Client: The target is a General stress protein FMN-binding split barrel domain-containing protein from unclassified Candidatus Omnitrophota, possibly a single domain of it.

Target sequence: MNREEVTDLIKDAGFGYLATTEGSQPRVRPMMPYLTEDGRELLVALLGRSRSIAQIKQNPKVEFCFVDRKMCYCRIVGKAKITGDAVKKAILWDNIPMLKQYFAGPQDQNFVLAEVTIESVEAMTPHQREPQAIRF

Starting minibinder: SPRLSLDELRFALFQALHNVDVEGVDDPEPFARVIYNAVSSPEGRRLLDRLIRGSPRRQDMARRALARARERAARQ

Backbone model:
Amino acid sequence: MNREEVTDLIKDAGFGYLATTEGSQPRVRPMMPYLTEDGRELLVALLGRSRSIAQIKQNPKVEFCFVDRKMCYCRIVGKAKITGDAVKKAILWDNIPMLKQYFAGPQDQNFVLAEVTIESVEAMTPHQREPQAIRF
Amino acid sequence: SPRLSLDELRFALFQALHNVDVEGVDDPEPFARVIYNAVSSPEGRRLLDRLIRGSPRRQDMARRALARARERAARQ
């Protein structure tokens, strides 16, 4: 798979599964991230006071997994940071319509932004013997 | 806001209740709109009832979120 195919996989999956840690315990949940156009970050909306916020603040090491219906998948290793970047919140607001069900707007105090800086991307198809590293 | 399709409502309710159970969110404010949308149709009510059945925590959040939505509507 190439960068464009992985980008399409992320969009077509609709969800990614975000792995965090809580002390020594791995935690996983579905998320609707937005991959930035420069390919450097995944932007994630979290509700204020969620357990995911505390987990990310304690350990910023995270991983996303995206899987399509053809059993192709990618894993994206990164570091998450809780920020208040208004421009990135507006980007996420404009690109993830479901956010309107929970928030009054991009400036809603319950709308928390996690920025995941991408460190590595690996992709796999059912016909490969080894994961393939992908450059973004 | 445009009305949600049943599929969109199902997804939004699932994510809301996931945040209650898995993320430990106890503030009803971010759930007011989606719960109000659910109770506005017979299909949405049945879906919500299935998703909260057997869960006192989910039932309490749905009740508080609906009360919050009605408070917002009364101010308009």
């Amino acid at each position: 798979m190439n960068r464009e195919e992985v980008t399409d996989l992320i969009k077509d999956a609709g969800f990614g599964y975000l792995a965090t840690t809580e002390g020594s315990q791995p935690r996983v949940r579905p998320m609707m991230p937005y991959l930035t156009e420069d390919g450097r970050e995944l932007l994630v909306a979290l509700l204020g006071r969620s357990r995911s916020i505390a987990q990310i603040k304690q350990n910023p090491k995270v991983e996303f997994c995206f899987v399509d219906r053809k059993m192709c998948y990618c894993r994206i290793v990164g570091k998450a940071k809780i920020t208040g970047d208004a421009v990135k919140k507006a980007i996420l607001w404009d690109n993830i319509p479901m956010l309107k069900q929970y928030f009054a707007g991009p400036q809603d105090q319950n709308f928390v932004l996690a920025e995941v800086t991408i460190e590595s991307v690996e992709a796999m198809t059912p016909h490969q013997r080894e994961p393939q590293a992908i450059r973004f | 806001s445009p009305r949600l399709s049943l599929d969109e409502l199902r997804f939004a309710l699932f994510q809301a209740l996931h945040n209650v159970d898995v993320e430990g969110v106890d503030d009803p404010e971010p759930f007011a709109r989606v719960i109000y949308n659910a109770v506005s149709s017979p299909e949405g009510r049945r879906l919500l009832d299935r998703l909260i059945r057997g869960s006192p925590r989910r039932q309490d959040m749905a009740r508080r979120a609906l009360a919050r939505a009605r408070e917002r509507a009364a101010r308009q």

Consultant: Every structure and binding effect here is a model's prediction, with nothing measured at the bench.

Client: What does L4I/E23Q do to the binder in the first round?

Consultant: The modelled interaction gets much weaker, with no reliable pose. Binder L4, in a loop, lay against target Q101. E23, in helix 1, formed a salt bridge with target R29 and hydrogen bonds with R51 and S52. Glutamine lacks the charge for that bridge, a plausible cost, though L4I may contribute.

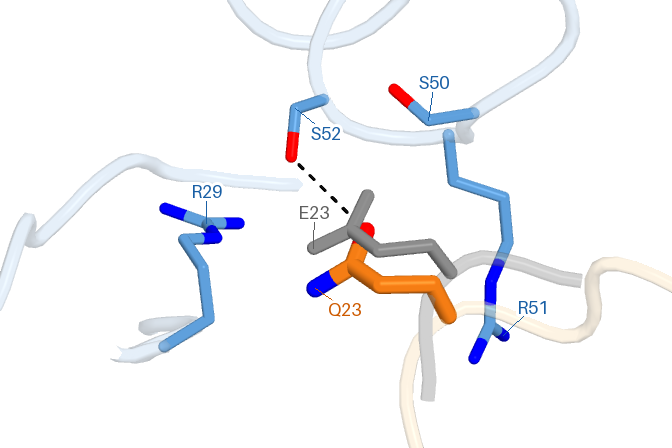
E23Q near target R29, S50, R51 and S52, with the old side chain gray, the new one orange and target residues blue. These views use one predicted model apiece and draw its polar contacts as dashes; the discussion ignores those that don't recur across predictions.

Client: What about Q15Y, in helix 1?

Consultant: This is expected to be a stronger binder, and it becomes the current lead. Glutamine only grazed target P30 and Y102, whereas tyrosine rests against target M32 and Y102. A broad ring probably suits those methionine and aromatic surfaces better than a polar amide does.

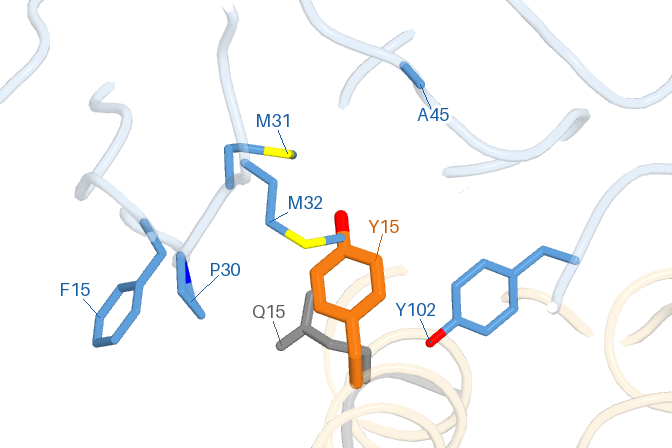
Q15Y with target F15, P30, M32 and Y102.

Client: And Y15K/R33Q on that lead?

Consultant: The modelled interaction weakens sharply, and the binder cannot be placed with confidence. Lysine replaces the ring beside target M32 and Y102 with a charged chain. In helix 2, binder R33 hydrogen-bonded to the backbone of target K100, which the shorter glutamine may not reach. Either could matter.

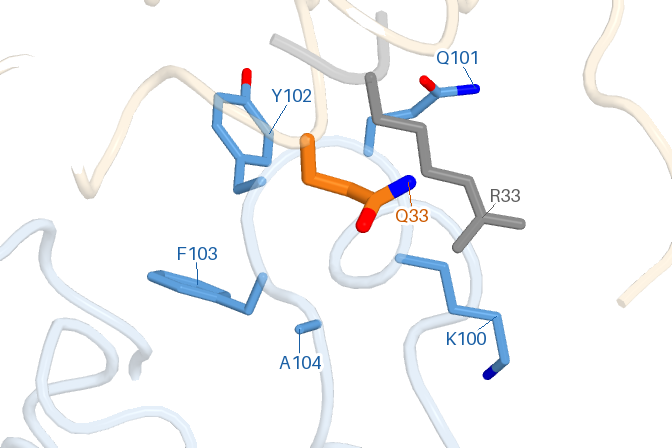
R33Q near target K100, Q101 and Y102.

Client: How does Y15T/V22S fare?

Consultant: It is expected to be a weaker binder. Threonine still touches target Y102 but loses M32, probably for lack of reach, although binder F11 picks up target F15. Position 22, in helix 1, bonds to target R51 through its backbone, and serine preserves that. I suspect the lost ring.

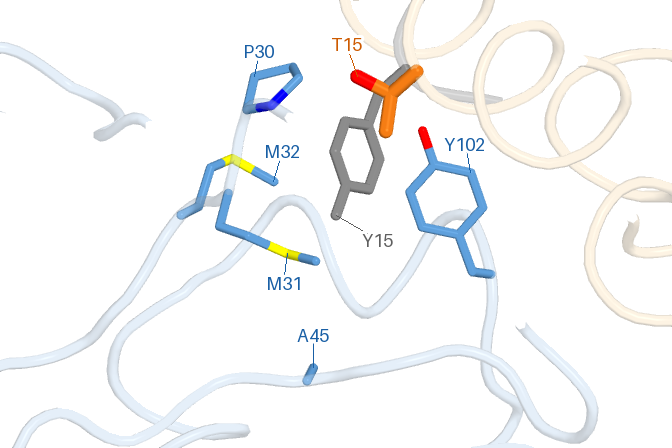
Y15T with target P30, M32 and Y102.

Client: Next is H18Q/V22D.

Consultant: The modelled interaction is about unchanged, so the lead stays. Binder H18, in helix 1, lay against target R29 and P30, while glutamine finds no steady partner here. D22 keeps the backbone bond to target R51, and binder F11 gains target F15. The mutations may each be harmless, or they may offset each other.

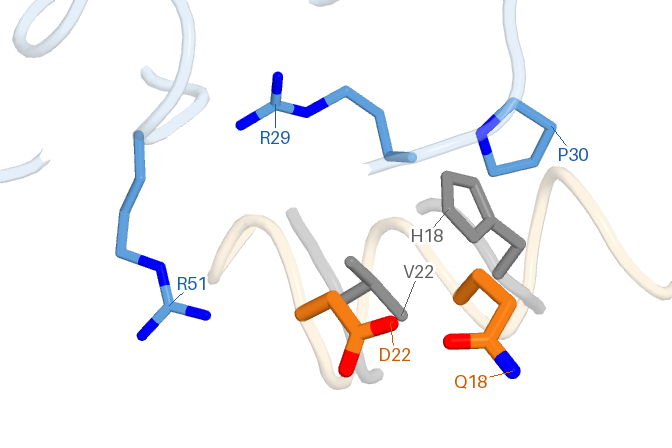
V22D and H18Q near target R29, P30 and R51.

Client: What happens with L4K/H18Y?

Consultant: A far weaker binder is expected. Lysine loses the contact that binder L4 made with target Q101. Y18 still covers target R29 and P30 and adds a hydrogen bond to the V28 backbone. That makes losing leucine the more visible problem, but the pair cannot be separated.

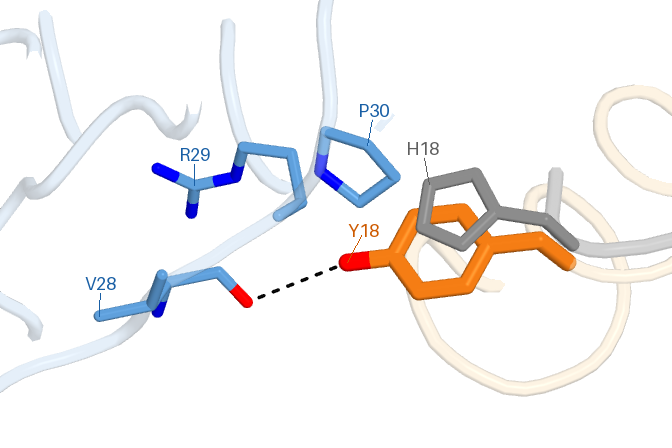
H18Y with target V28, R29 and P30.

Client: And Y15W/E23A?

Consultant: The modelled interaction gets much weaker. Tryptophan actually reaches further, touching target P30, M32, L47 and Y102 and bonding to the P30 backbone. A23 keeps a backbone bond to target R51 but gives up the R29 salt bridge and the bonds to S52. Those polar losses probably outweigh any added packing, leaving tryptophan's own value unknown.

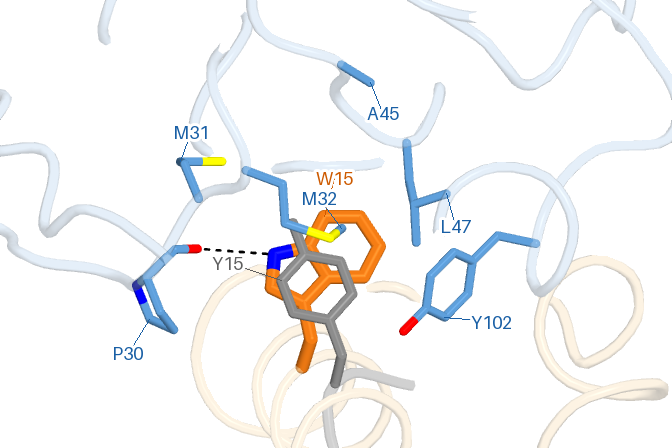
Y15W with target P30, M32, L47 and Y102.

Client: What comes of F11W/H18Q?

Consultant: The modelled interaction strengthens, and this becomes the current lead. In helix 1, binder F11 lay on target M32; tryptophan lies on target F15, which binder Y15 now touches too. Q18 keeps target P30 but leaves R29. Aromatic packing around target F15 may help, though neither mutation appears alone.

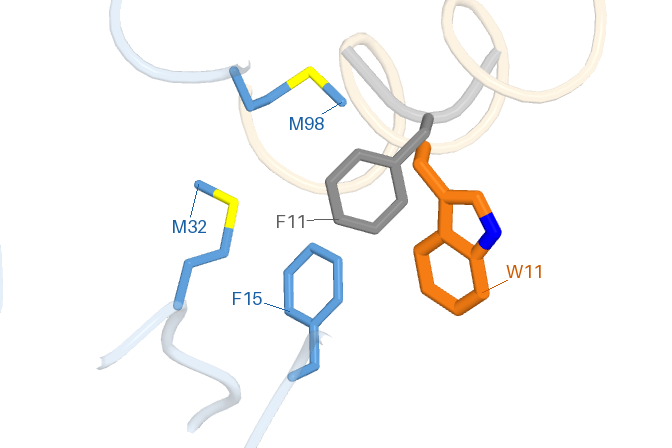
F11W with target F15, M32 and M98.

Client: Then L4H/W11I?

Consultant: That is expected to be a much weaker binder. Histidine loses the hold of binder L4 on target Q101, while I11 still touches target F15. Other contacts shift: binder Y15 trades target M32 for M98, and binder P30 leaves target Y102. The smaller, branched isoleucine may seat the helix differently, or the lost leucine may be responsible.

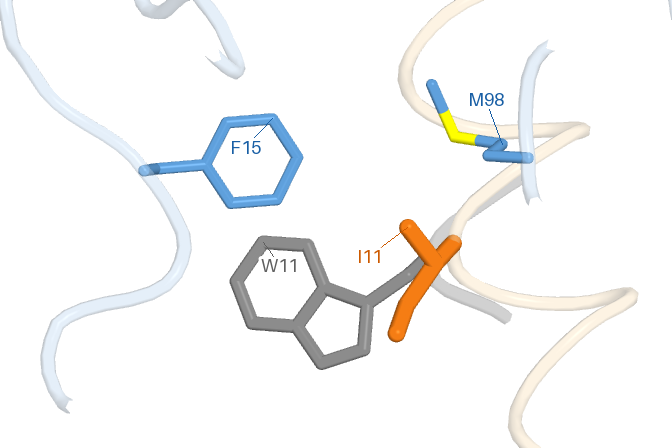
W11I with target F15 and M98.

Client: How about V22F/V34A?

Consultant: The modelled interaction is far weaker, and no dependable pose emerges. Binder V22 bonded to target R51 through its backbone, and a bulky ring might crowd that spot. V34, in helix 2, only brushed target Q101 and Y102, but could support the binder's own fold. Both explanations are guesses.

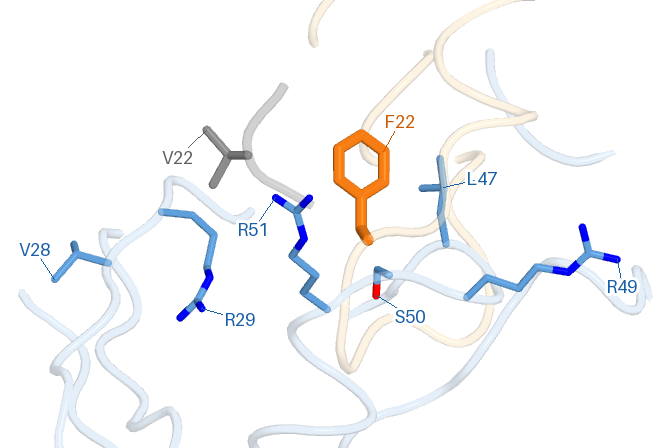
V22F laid onto the earlier design's pose, near target R29, L47, S50 and R51.

Client: What does the next round, E8D/Q18R, give?

Consultant: An expected weaker binder. Position 8, in helix 1, hardly reaches target M98 with either acid. R18 keeps its contact with target P30 and adds a hydrogen bond to that residue's backbone, so the contacts don't explain the decline. A positive charge near target R29 could be unfavorable, and aspartate generally suits helices less than glutamate.

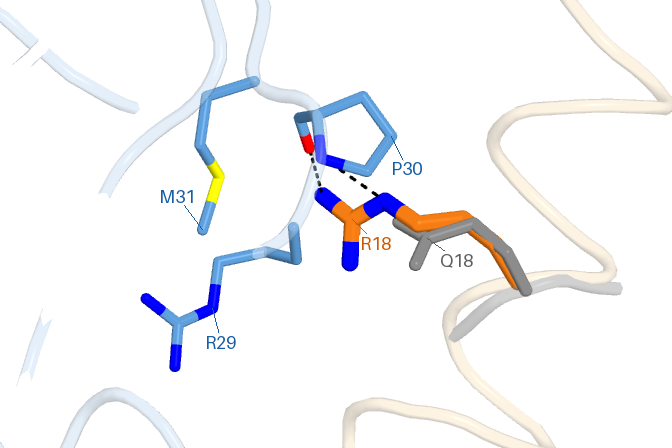
Q18R with target R29, P30 and M31.

Client: And N19Q by itself?

Consultant: The modelled interaction holds roughly steady, and the lead is retained. Both amides rest against target L47 from helix 1, so the extra methylene seems to offer little.

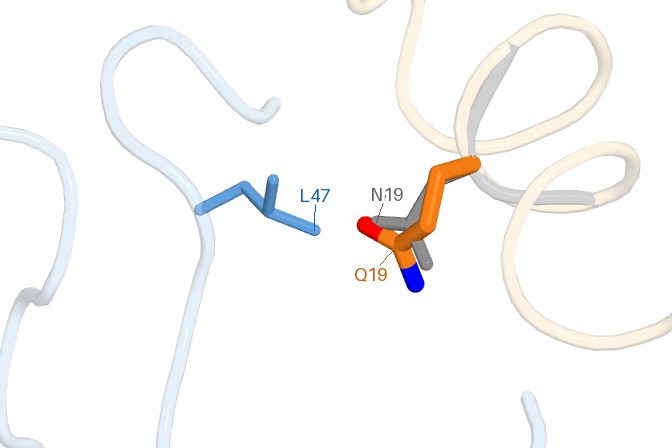
N19Q beside target L47.

Client: Where does A12S/Y15L land?

Consultant: The modelled interaction gets weaker. In helix 1, S12 keeps alanine's contact with target M98 and its backbone bond to Y102, and adds Q101. L15 retains target F15 and M32 but exchanges Y102 for P30. Hydrophobicity alone may not replace a ring against Y102, though serine's lower helix preference could also count.

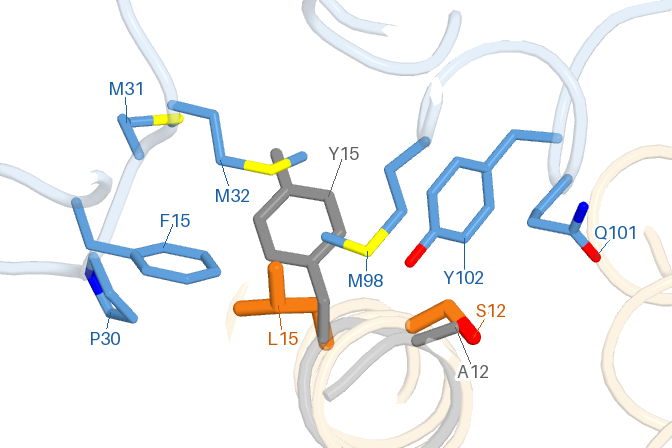
Y15L and A12S with target F15, P30, M32, M98, Q101 and Y102.

Client: What about E23K/F31G?

Consultant: It is expected to be a far weaker binder, with no trustworthy pose. Lysine puts a positive charge where binder E23 paired with target R29, close to R51 as well. Glycine removes the helix 2 ring that covered target L47 and may loosen that helix. Either is plausibly disruptive.

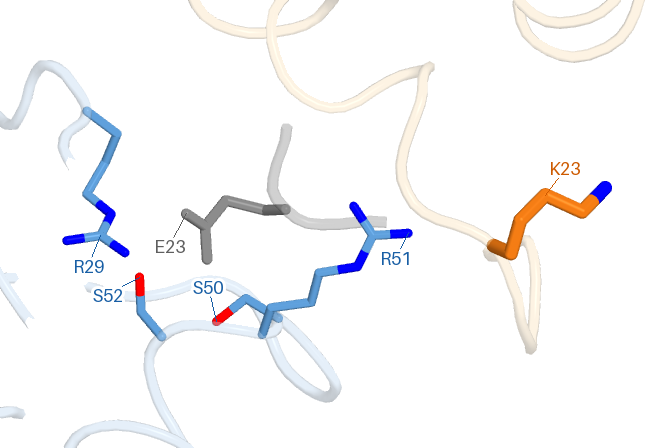
E23K laid onto the earlier design's pose, near target R29, S50, R51 and S52.

Client: And A12P/D21N?

Consultant: The modelled interaction weakens greatly, leaving the placement uncertain. Binder A12 and D21, both in helix 1, made backbone bonds to target Y102 and R51 respectively. Proline tends to distort a helix, and asparagine removes a negative charge near that arginine. Proline looks the likelier cause, but is not isolated.

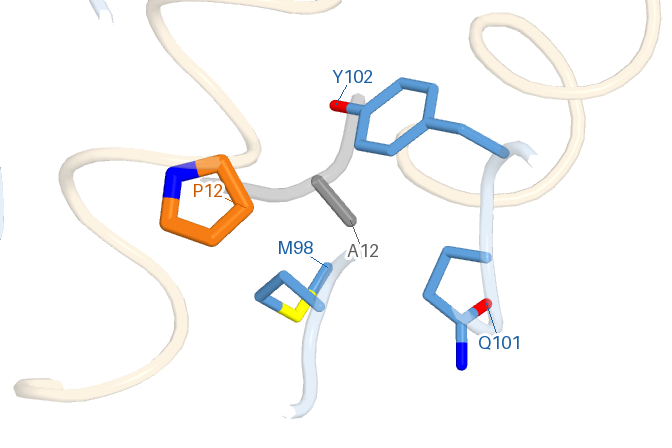
A12P near target M98, Q101 and Y102.

Client: How does W11M/E23A turn out?

Consultant: A much weaker binder is expected. M11 touches target G14 and F15, and binder F14 gains target F15 and P30. But A23 again loses the salt bridge to target R29 and the bonds to S52, and binder D21 releases target R51. Both designs with E23A fall steeply despite added contacts elsewhere, which points toward the glutamate.

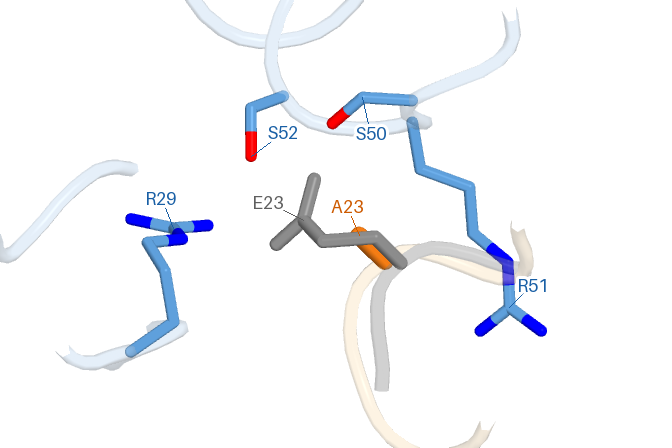
E23A with target R29, S50, R51 and S52.

Client: What does D27P do?

Consultant: The modelled interaction becomes far weaker, and no convincing pose remains. Binder D27 sits in the loop between helices 1 and 2 and only skims target N110, so direct contact explains little. Proline may restrict a loop that positions both helices, or the lost charge may matter.

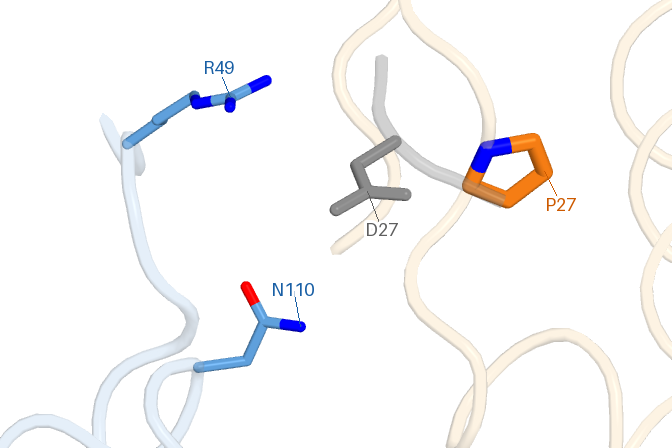
D27P laid onto the earlier design's pose, near target R49 and N110.

Client: And W11F/V22S?

Consultant: This is expected to be a stronger binder, and it takes over as the current lead. Where tryptophan lay on target F15, the restored phenylalanine touches G14, F15, M32 and M98, and binder F14 gains target F15 and P30. S22 preserves the backbone bond to target R51. The smaller ring may fit better in this setting, but the earlier gain came with tryptophan, so the neighbors at 18 and 22 may matter too.

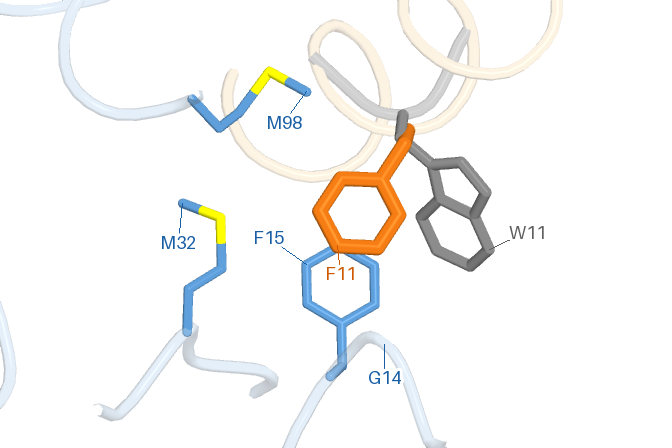
W11F with target G14, F15, M32 and M98.

Client: Which design is best overall?

Consultant: That one, carrying Q15Y/H18Q/V22S relative to the start. It is expected to be a much stronger binder than the starting design, and its predicted interface is confident.

Final sequence: SPRLSLDELRFALFYALQNVDSEGVDDPEPFARVIYNAVSSPEGRRLLDRLIRGSPRRQDMARRALARARERAARQ

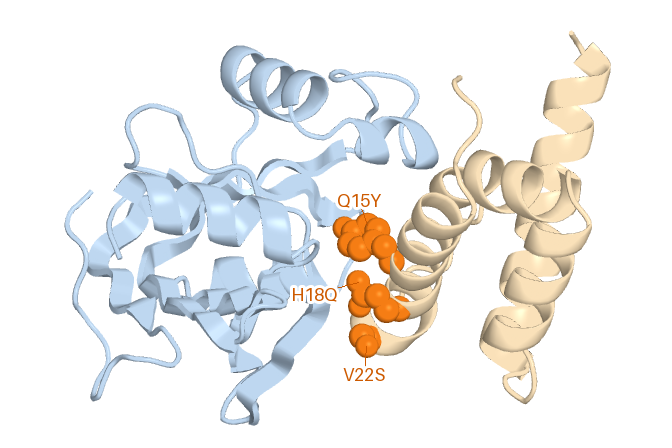
The final complex, with the target pale blue, the binder pale orange and side chains that differ from the start as orange spheres.

Client: So what does this target want from a binder?

Consultant: The predictions favor aromatic packing beside a polar anchor. Binder F11, F14 and Y15 cover the patch formed by target F15, P30, M32, M98 and Y102, and tyrosine at 15 is the only gain traced to a single mutation. Glutamate at 23 pairs with target R29 and bonds to R51 and S52; every design replacing it is predicted to be much weaker, though each carries another mutation.

Around these, the favored design keeps binder L4 and N37 at target Q101, R33 at the K100 backbone, a small A12 by Y102, and V25, P30 and F31 over target L47. Position 22 bonds through its backbone and accommodates valine, serine or aspartate, while glutamine serves at 18 and either amide at 19.

The predictions argue against proline at 27 and, less directly, against proline at 12, bulk at 22, replacing L4, or giving up the rings at 11, 15 and 31. Extra contacts elsewhere do not appear to make up for losing the acidic anchor.